The site on DdrOC, an HTH-type transcriptional regulator from Clostridium, poses a mixed chemical problem. A binder has to cover a greasy, methionine-rich helical surface while accommodating the charged side chains around it, which are costly to bury without partners.

Target sequence: MSKKLGLKIKQLRSEYGFKTGNKITQKDLADKLSISRSYLGDIESGRTPASDEIIHKLAKIFEIDESELLNLKYSDADDNISEGNNFMDDDLVIIERARKKMSEKDKEKMMNMLKAAFDEYFDD

Starting minibinder, 63 residues: SSAFKRRLRSYFMMYFSGAPVNDVIGKVRALIRDLENSPDDSPENRRLLSLAKQFFDFLMEQR

Here is the predicted structure of the unmutated complex.
Amino acid sequence: MSKKLGLKIKQLRSEYGFKTGNKITQKDLADKLSISRSYLGDIESGRTPASDEIIHKLAKIFEIDESELLNLKYSDADDNISEGNNFMDDDLVIIERARKKMSEKDKEKMMNMLKAAFDEYFDD
Amino acid sequence: SSAFKRRLRSYFMMYFSGAPVNDVIGKVRALIRDLENSPDDSPENRRLLSLAKQFFDFLMEQR
Repeated sequence: MSKKLGLKIKQLRSEYGFKTGNKITQKDLADKLSISRSYLGDIESGRTPASDEIIHKLAKIFEIDESELLNLKYSDADDNISEGNNFMDDDLVIIERARKKMSEKDKEKMMNMLKAAFDEYFDD
Repeated sequence: SSAFKRRLRSYFMMYFSGAPVNDVIGKVRALIRDLENSPDDSPENRRLLSLAKQFFDFLMEQR
């Protein structure tokens, strides 16, 4: 559920209109993002998380650090990555904890999927 | 296509971080829908769709 991220995006859109003196609608922002108004509505309501590409565009439009939005996107799932300094340190701890809870069958399935998902980090 | 890959990677990390399995399932299902509706029929997007479906099946077994 991406309600915190959606609420922040809606807040930014409202504040942008206040700063510029012109209200910006969902339609106006969706056009700037090259997406449908309906999709932006889903994003702002929290039914669908904004993609990383959309988050990058939003950060540029609203002149904020992209991490403000990324942290909200992952906050409920990231008890162990709350600082988010870099991928290696916190991610390794999280992965190791998860592996301890998996059966050997599940570890094998997961390793195959990880090799495919993070392909540039693995030899063919 | 790079955005789809980053989304899928983030959902793997969400799962590893201990998010409720049903929440991760919802995210992966939405990603599958977006990949299926994408007009971009590149080999990479086809690979990502297949991988997302594999992860979805794995998650359904975890419920």

All structures and binding effects here are computed, not measured.

At the start, binder helix 1 lays F12, M13, Y15 and F16 across a patch that includes target I95, M110 and L114, while its K5 and R9 pair with target D119 and E120. Helix 3 gathers L51, F55 and F58 around target M113. Each step mutates the parent, meaning the best design so far. Residues belong to the binder unless marked as the target's.

## Step 1: M14I

Adding M14I should make binding no different, and the parent stays. Neither side chain holds a steady target contact from this helix 1 position, so although the binder moves, there is little to lose locally.

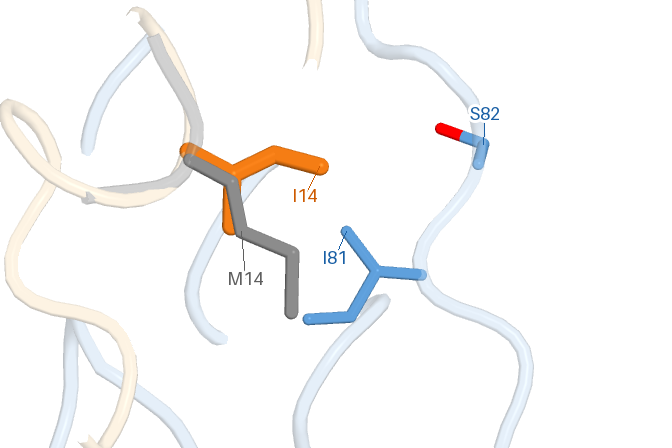
M14I near target I81 and S82, with the old side chain gray, the new one orange and target residues blue. Only one of the repeated predictions is pictured each time, with dashes for its possible hydrogen bonds; some don't hold up in repeat predictions, and the text doesn't count them.

## Step 2: F16L

When F16L is introduced, predicted binding improves, and this becomes the parent. On helix 1, phenylalanine touches target I95, A98, M102, M110 and L114, whereas leucine keeps only A98, M110 and L114 of that patch. The binder resettles, bringing M13 against target F118 and letting Q62 hydrogen-bond to target D106. The smaller hydrophobe may allow a better overall fit.

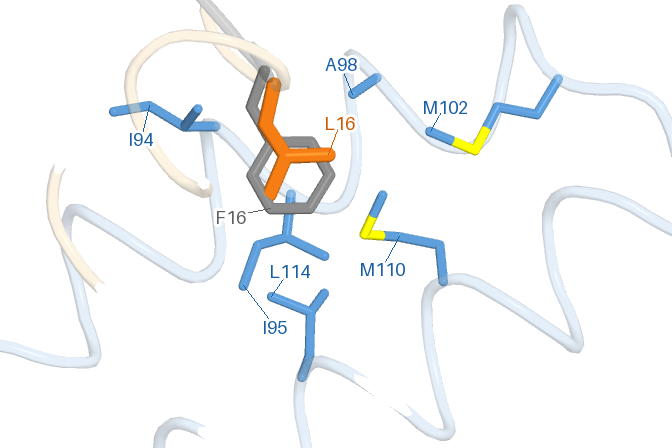
F16L among target I95, A98, M102, M110 and L114.

## Step 3: K27E

With K27E, the modelled binder appears to bind more tightly, so the mutation is kept. Lysine on helix 2 has no steady partner. Glutamate forms a salt bridge with target K73, lies against target S51 and D52, and hydrogen-bonds to the latter's backbone, which apparently outweighs having two carboxylates close together.

As the binder repositions, Q62 loses its hydrogen bond, but R6 pairs with target D79, S10 meets target P49, and M14 gains a backbone hydrogen bond to target T48.

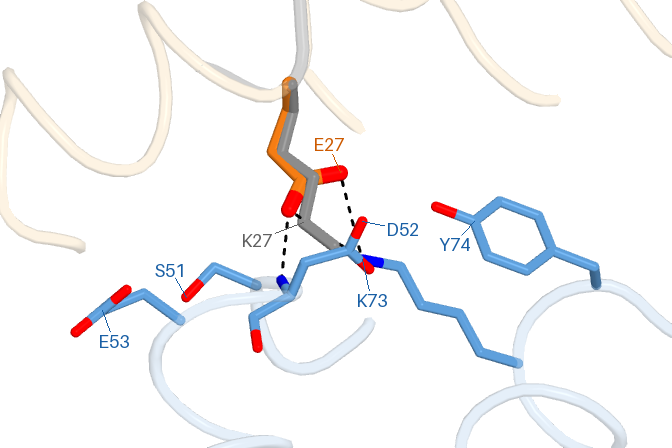
K27E beside target S51, D52 and K73.

## Step 4: S17N

S17N is predicted to be looser than the parent and is dropped. Serine, at the end of helix 1, nestles among target Y39, D42 and T48 and hydrogen-bonds to the aspartate. Asparagine touches target I94 instead, and the M14 backbone bond disappears. The longer amide probably cannot fit where the hydroxyl does.

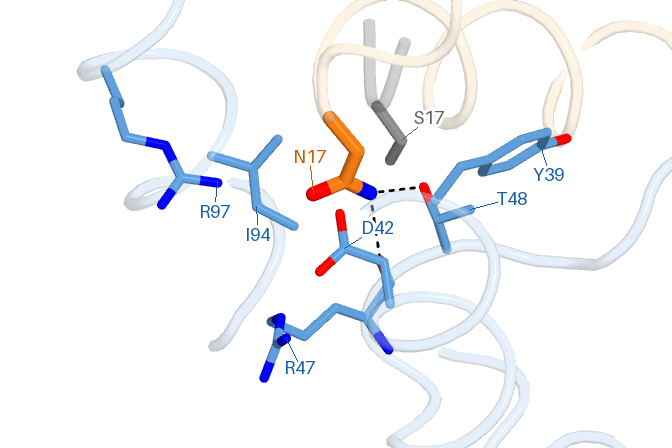
S17N with target Y39, D42, T48 and I94.

## Step 5: G18L

Against the parent, G18L sharply lowers predicted affinity and is discarded. Glycine, in the loop after helix 1, only grazes target Y39, and the leucine variant cannot be placed reliably, so contacts cannot explain the loss. The turn may need glycine's small size or backbone freedom.

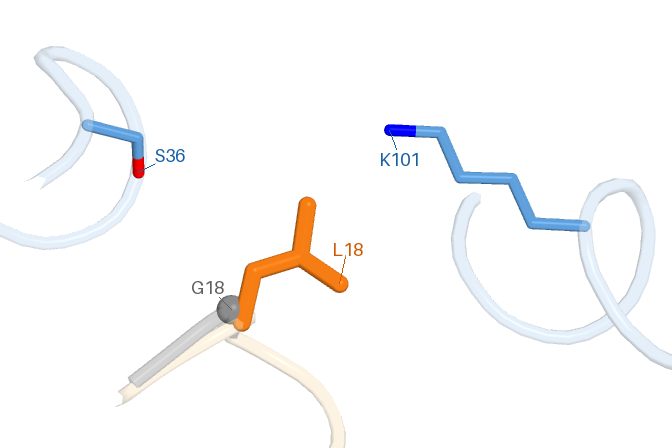
G18L with target S36 and K101.

## Step 6: L51I

Once L51I is made, the computed interaction is preserved, and the parent stays. On helix 3, isoleucine keeps leucine's contacts with target A116 and A117 but loses target M113. Elsewhere, P20 reaches target Y39, while K5 and R9 let go of target E120 and A117 respectively. These changes seem to balance.

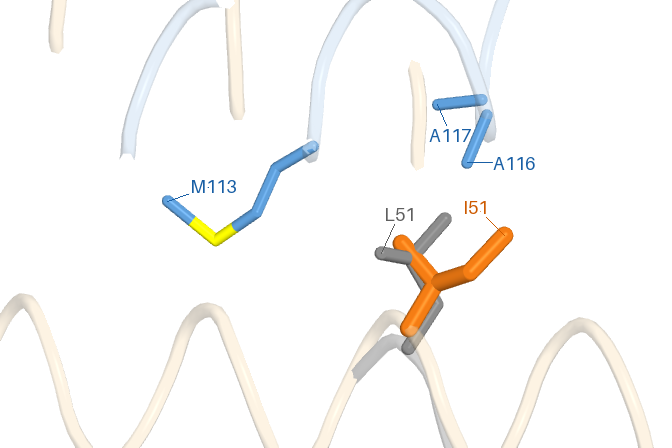
L51I facing target M113, A116 and A117.

## Step 7: S17T

Adding S17T should make binding much weaker, so serine stays. Threonine retains a hydroxyl, yet loses the hydrogen bond to target D42 and, like asparagine, ends up against target I94. The R6 salt bridge and M14 backbone bond also go. The niche seems too tight for even an extra methyl group.

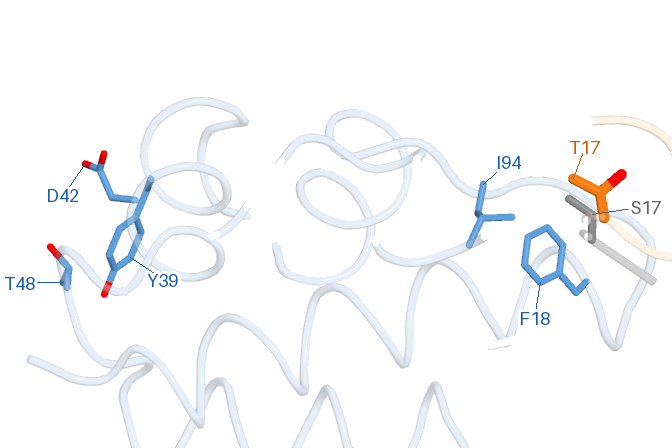
S17T with target Y39, D42, T48 and I94.

## Step 8: E27K and L51I

When E27K and L51I are introduced together, predicted binding is greatly weakened, and neither is kept. Lysine gives up the links to target S51, D52 and K73, isoleucine again misses target M113, and the binder shifts. Since L51I alone is neutral, the charge reversal is the likelier cause.

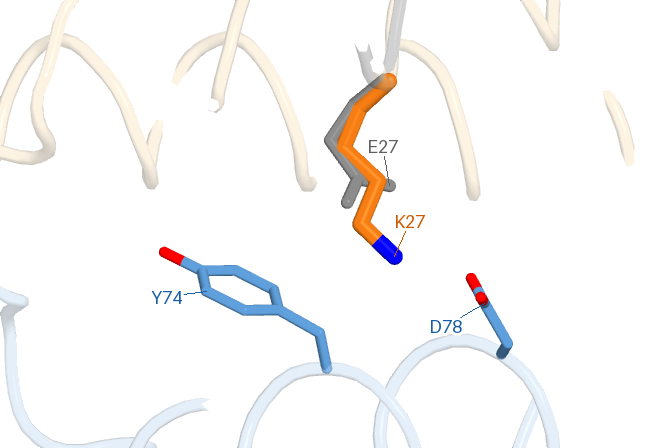
E27K with target Y74 and D78.

## Step 9: D23F

With D23F, the modelled binder appears to bind less tightly, and the parent stands. Aspartate on helix 2 hydrogen-bonds to target S51 and rests against target E53. Phenylalanine finds target L70 in an altered pose that breaks contacts made by R6, S10 and M14. The new hydrophobic contact apparently cannot repay those losses.

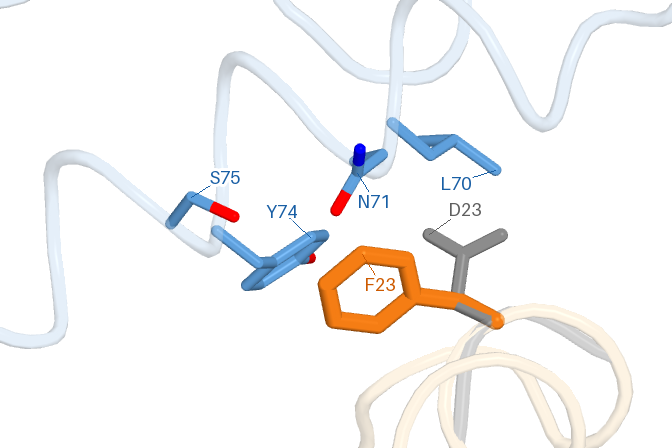
D23F near target L70, N71 and Y74.

## Step 10: R9Q

R9Q is expected to be looser than the parent and is set aside. From helix 1, glutamine still touches target F118 and hydrogen-bonds to the backbone of target A117. However, arginine's salt bridges to target D119 and E120 give way to a hydrogen bond with the latter, probably a poor trade on this acidic stretch.

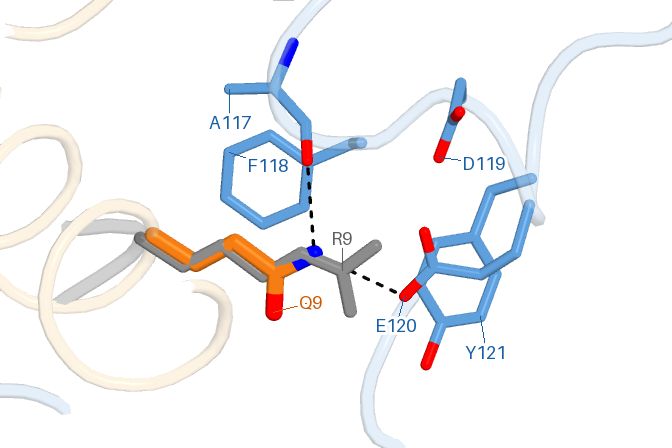
R9Q beside target A117, F118, D119 and E120.

## Step 11: F58V

Relative to the parent, F58V lowers predicted affinity and is not kept. The ring on helix 3 spans target D106, K109, M110 and M113, while valine merely brushes the lysine. L51 also loses target M113. Valine looks too short to cover this surface.

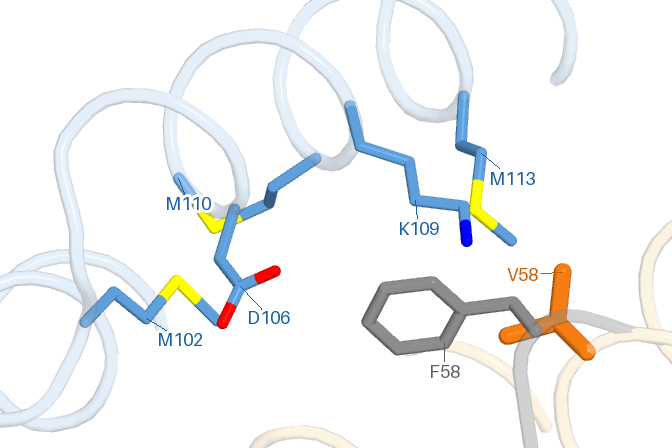
F58V facing target D106, K109, M110 and M113.

## Step 12: E27G

Once E27G is made, the computed interaction is undermined, so glutamate stays. Glycine holds neither target D52 nor K73, and the binder moves, shedding the R6, S10 and M14 contacts gained in step 3. This suggests that glutamate contributes something of its own, beyond replacing an unhelpful lysine.

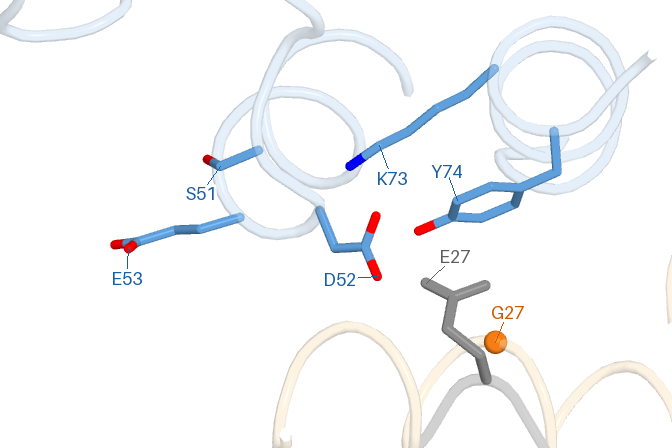
E27G with target S51, D52 and K73.

## Step 13: M13Y and E27R

Adding M13Y and E27R should make binding much weaker, and both are dropped. Methionine on helix 1 touches target D91, I94 and F118, but tyrosine keeps only the isoleucine. Arginine abandons glutamate's partners for target L70 as the binder reorients. Losing E27 plausibly hurts again, though neither mutation is tested alone.

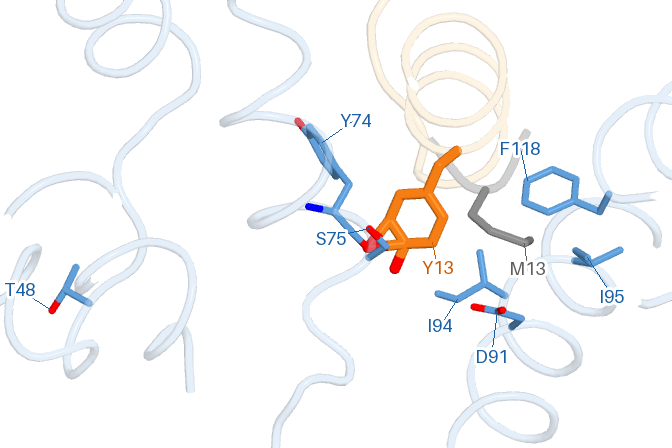
M13Y with target D91, I94 and F118.

## Step 14: R9H

When R9H is introduced, predicted binding improves, giving a new parent. Histidine gives up the salt bridges to target D119 and E120, settles among target F87, F118 and Y121, and hydrogen-bonds to target D91 and Y121. K5 and F12 also gain target F118, although M13 loses it.

Glutamine loses the same salt bridges but stays with arginine's neighbours. Histidine probably does better because a compact polar ring suits both the aromatic cluster and the nearby aspartate.

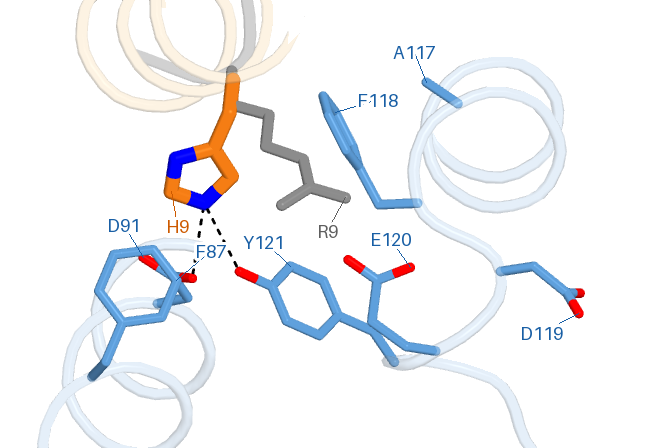
R9H among target F87, D91, F118 and Y121.

## Step 15: E27F

With E27F, the modelled binder appears to bind far less tightly, and the parent is retained. Phenylalanine cannot replace the bonds to target K73 and the D52 backbone, and finds no steady partner. The binder shifts and H9 loses its hydrogen bonds to target D91 and Y121, suggesting that E27 helps position helix 1 too.

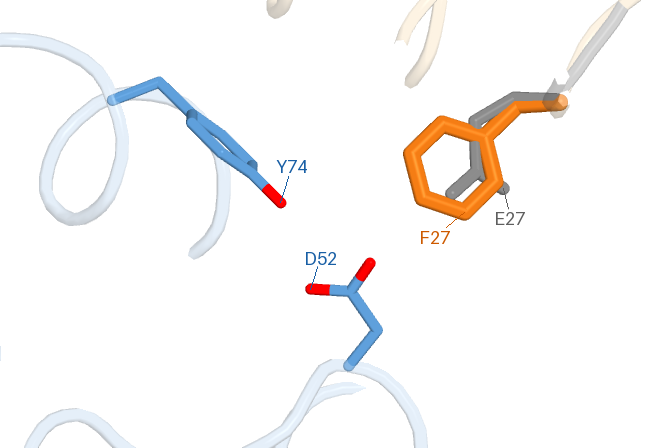
E27F near target D52 and Y74.

## Step 16: L51F

L51F is predicted to be indistinguishable from the parent and is not adopted. The ring touches target A116 and A117 just as leucine does. S17 gains target I94, but Y15 and F58 slip off target M110, so the added bulk seems to buy nothing overall.

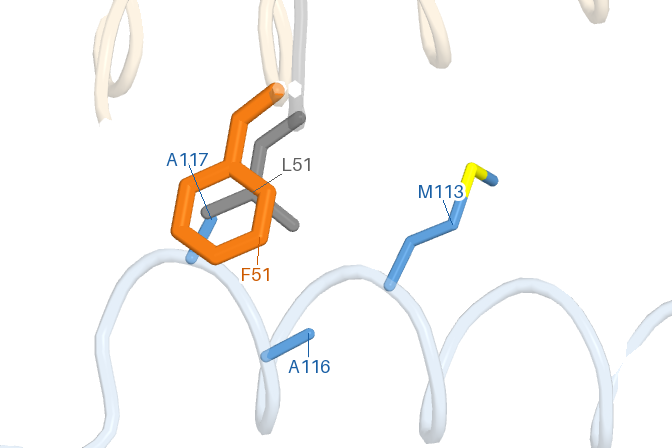
L51F beside target M113, A116 and A117.

## Step 17: L51V and F55L

With the parent as baseline, L51V plus F55L raises predicted affinity, and both are carried forward. On helix 3, valine keeps target A116 and A117 and adds target M113, which L55 touches just as F55 does. S17 gains target T48 and I94. Smaller side chains may let the helices seat more closely, but neither mutation can be credited separately.

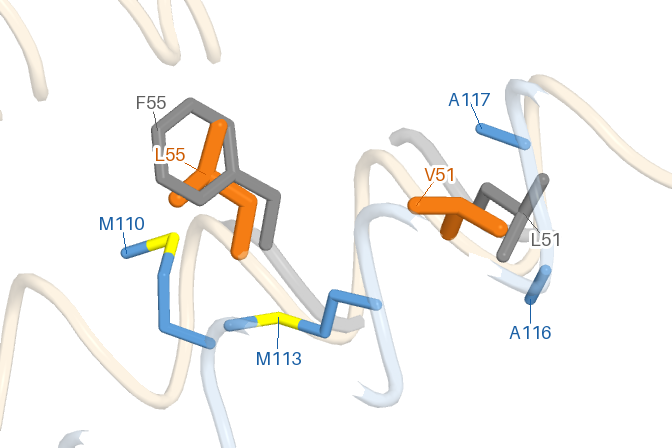
L51V and F55L with target M110, M113, A116 and A117.

## Step 18: S2N

Once S2N is made, the computed interaction is essentially unchanged, and the parent stays. Neither residue engages the target steadily from the start of helix 1, which probably explains the tolerance.

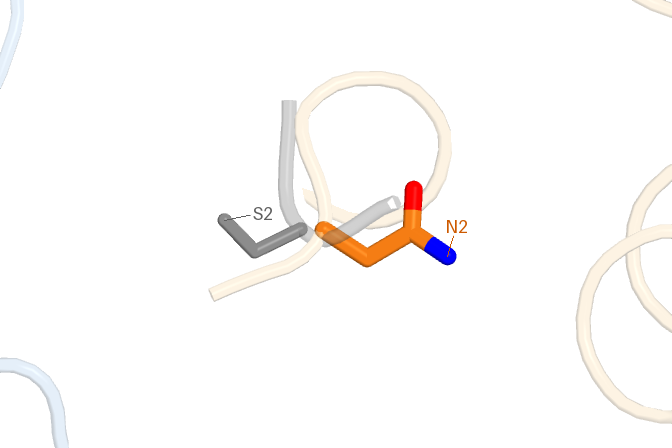
S2N, with no target residue close enough to draw.

## Step 19: E27K

Adding E27K should make binding much weaker, so it is rejected. Lysine only skims target D52, losing the backbone hydrogen bond and the salt bridge to target K73, which it would tend to repel. The binder moves, and S10, M13 and M14 lose contacts. Made alone here, the reversal supports the reading of step 8.

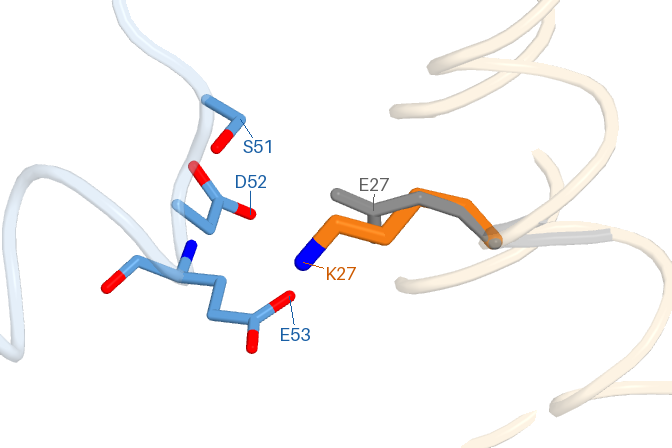
E27K near target S51, D52 and E53.

## What this target wants

The best design comes from step 17. It carries R9H, F16L, K27E, L51V and F55L, has a confidently modelled interface, and is predicted to bind far better than the start.

Final sequence: SSAFKRRLHSYFMMYLSGAPVNDVIGEVRALIRDLENSPDDSPENRRLLSVAKQLFDFLMEQR

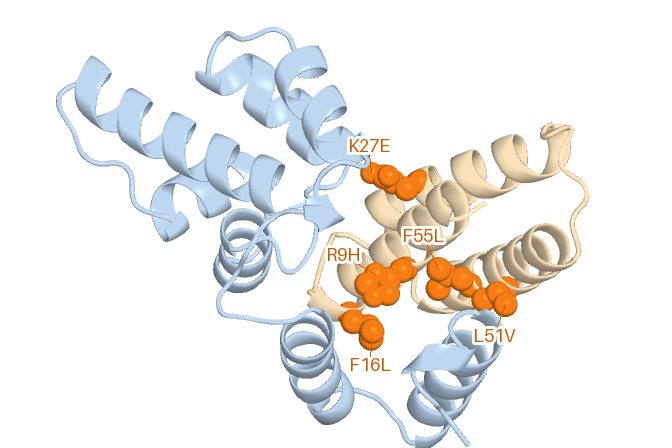
The final complex, with the target pale blue, the binder pale orange and side chains that differ from the start as orange spheres.

The predictions favor a hydrophobic face of well-matched size over target M110, M113, L114 and F118, supplied by F12, L16, V51, L55 and F58. Leucine is preferred to phenylalanine at 16, and V51 with L55 works as a pair, but trimming the ring at 58 to valine costs coverage. Position 51 tolerates several hydrophobes.

Around that face, they favor precisely placed polar groups: histidine at 9 against target F87, F118 and D91, serine at 17 for target D42, aspartate at 23 for target S51, and glutamate at 27 for target K73 and the D52 backbone. They argue against enlarging S17 or G18, putting phenylalanine at 23, or removing the charge at 9 without gaining new partners. Most consistently, they argue against replacing E27, whether with a positive, aromatic or minimal residue.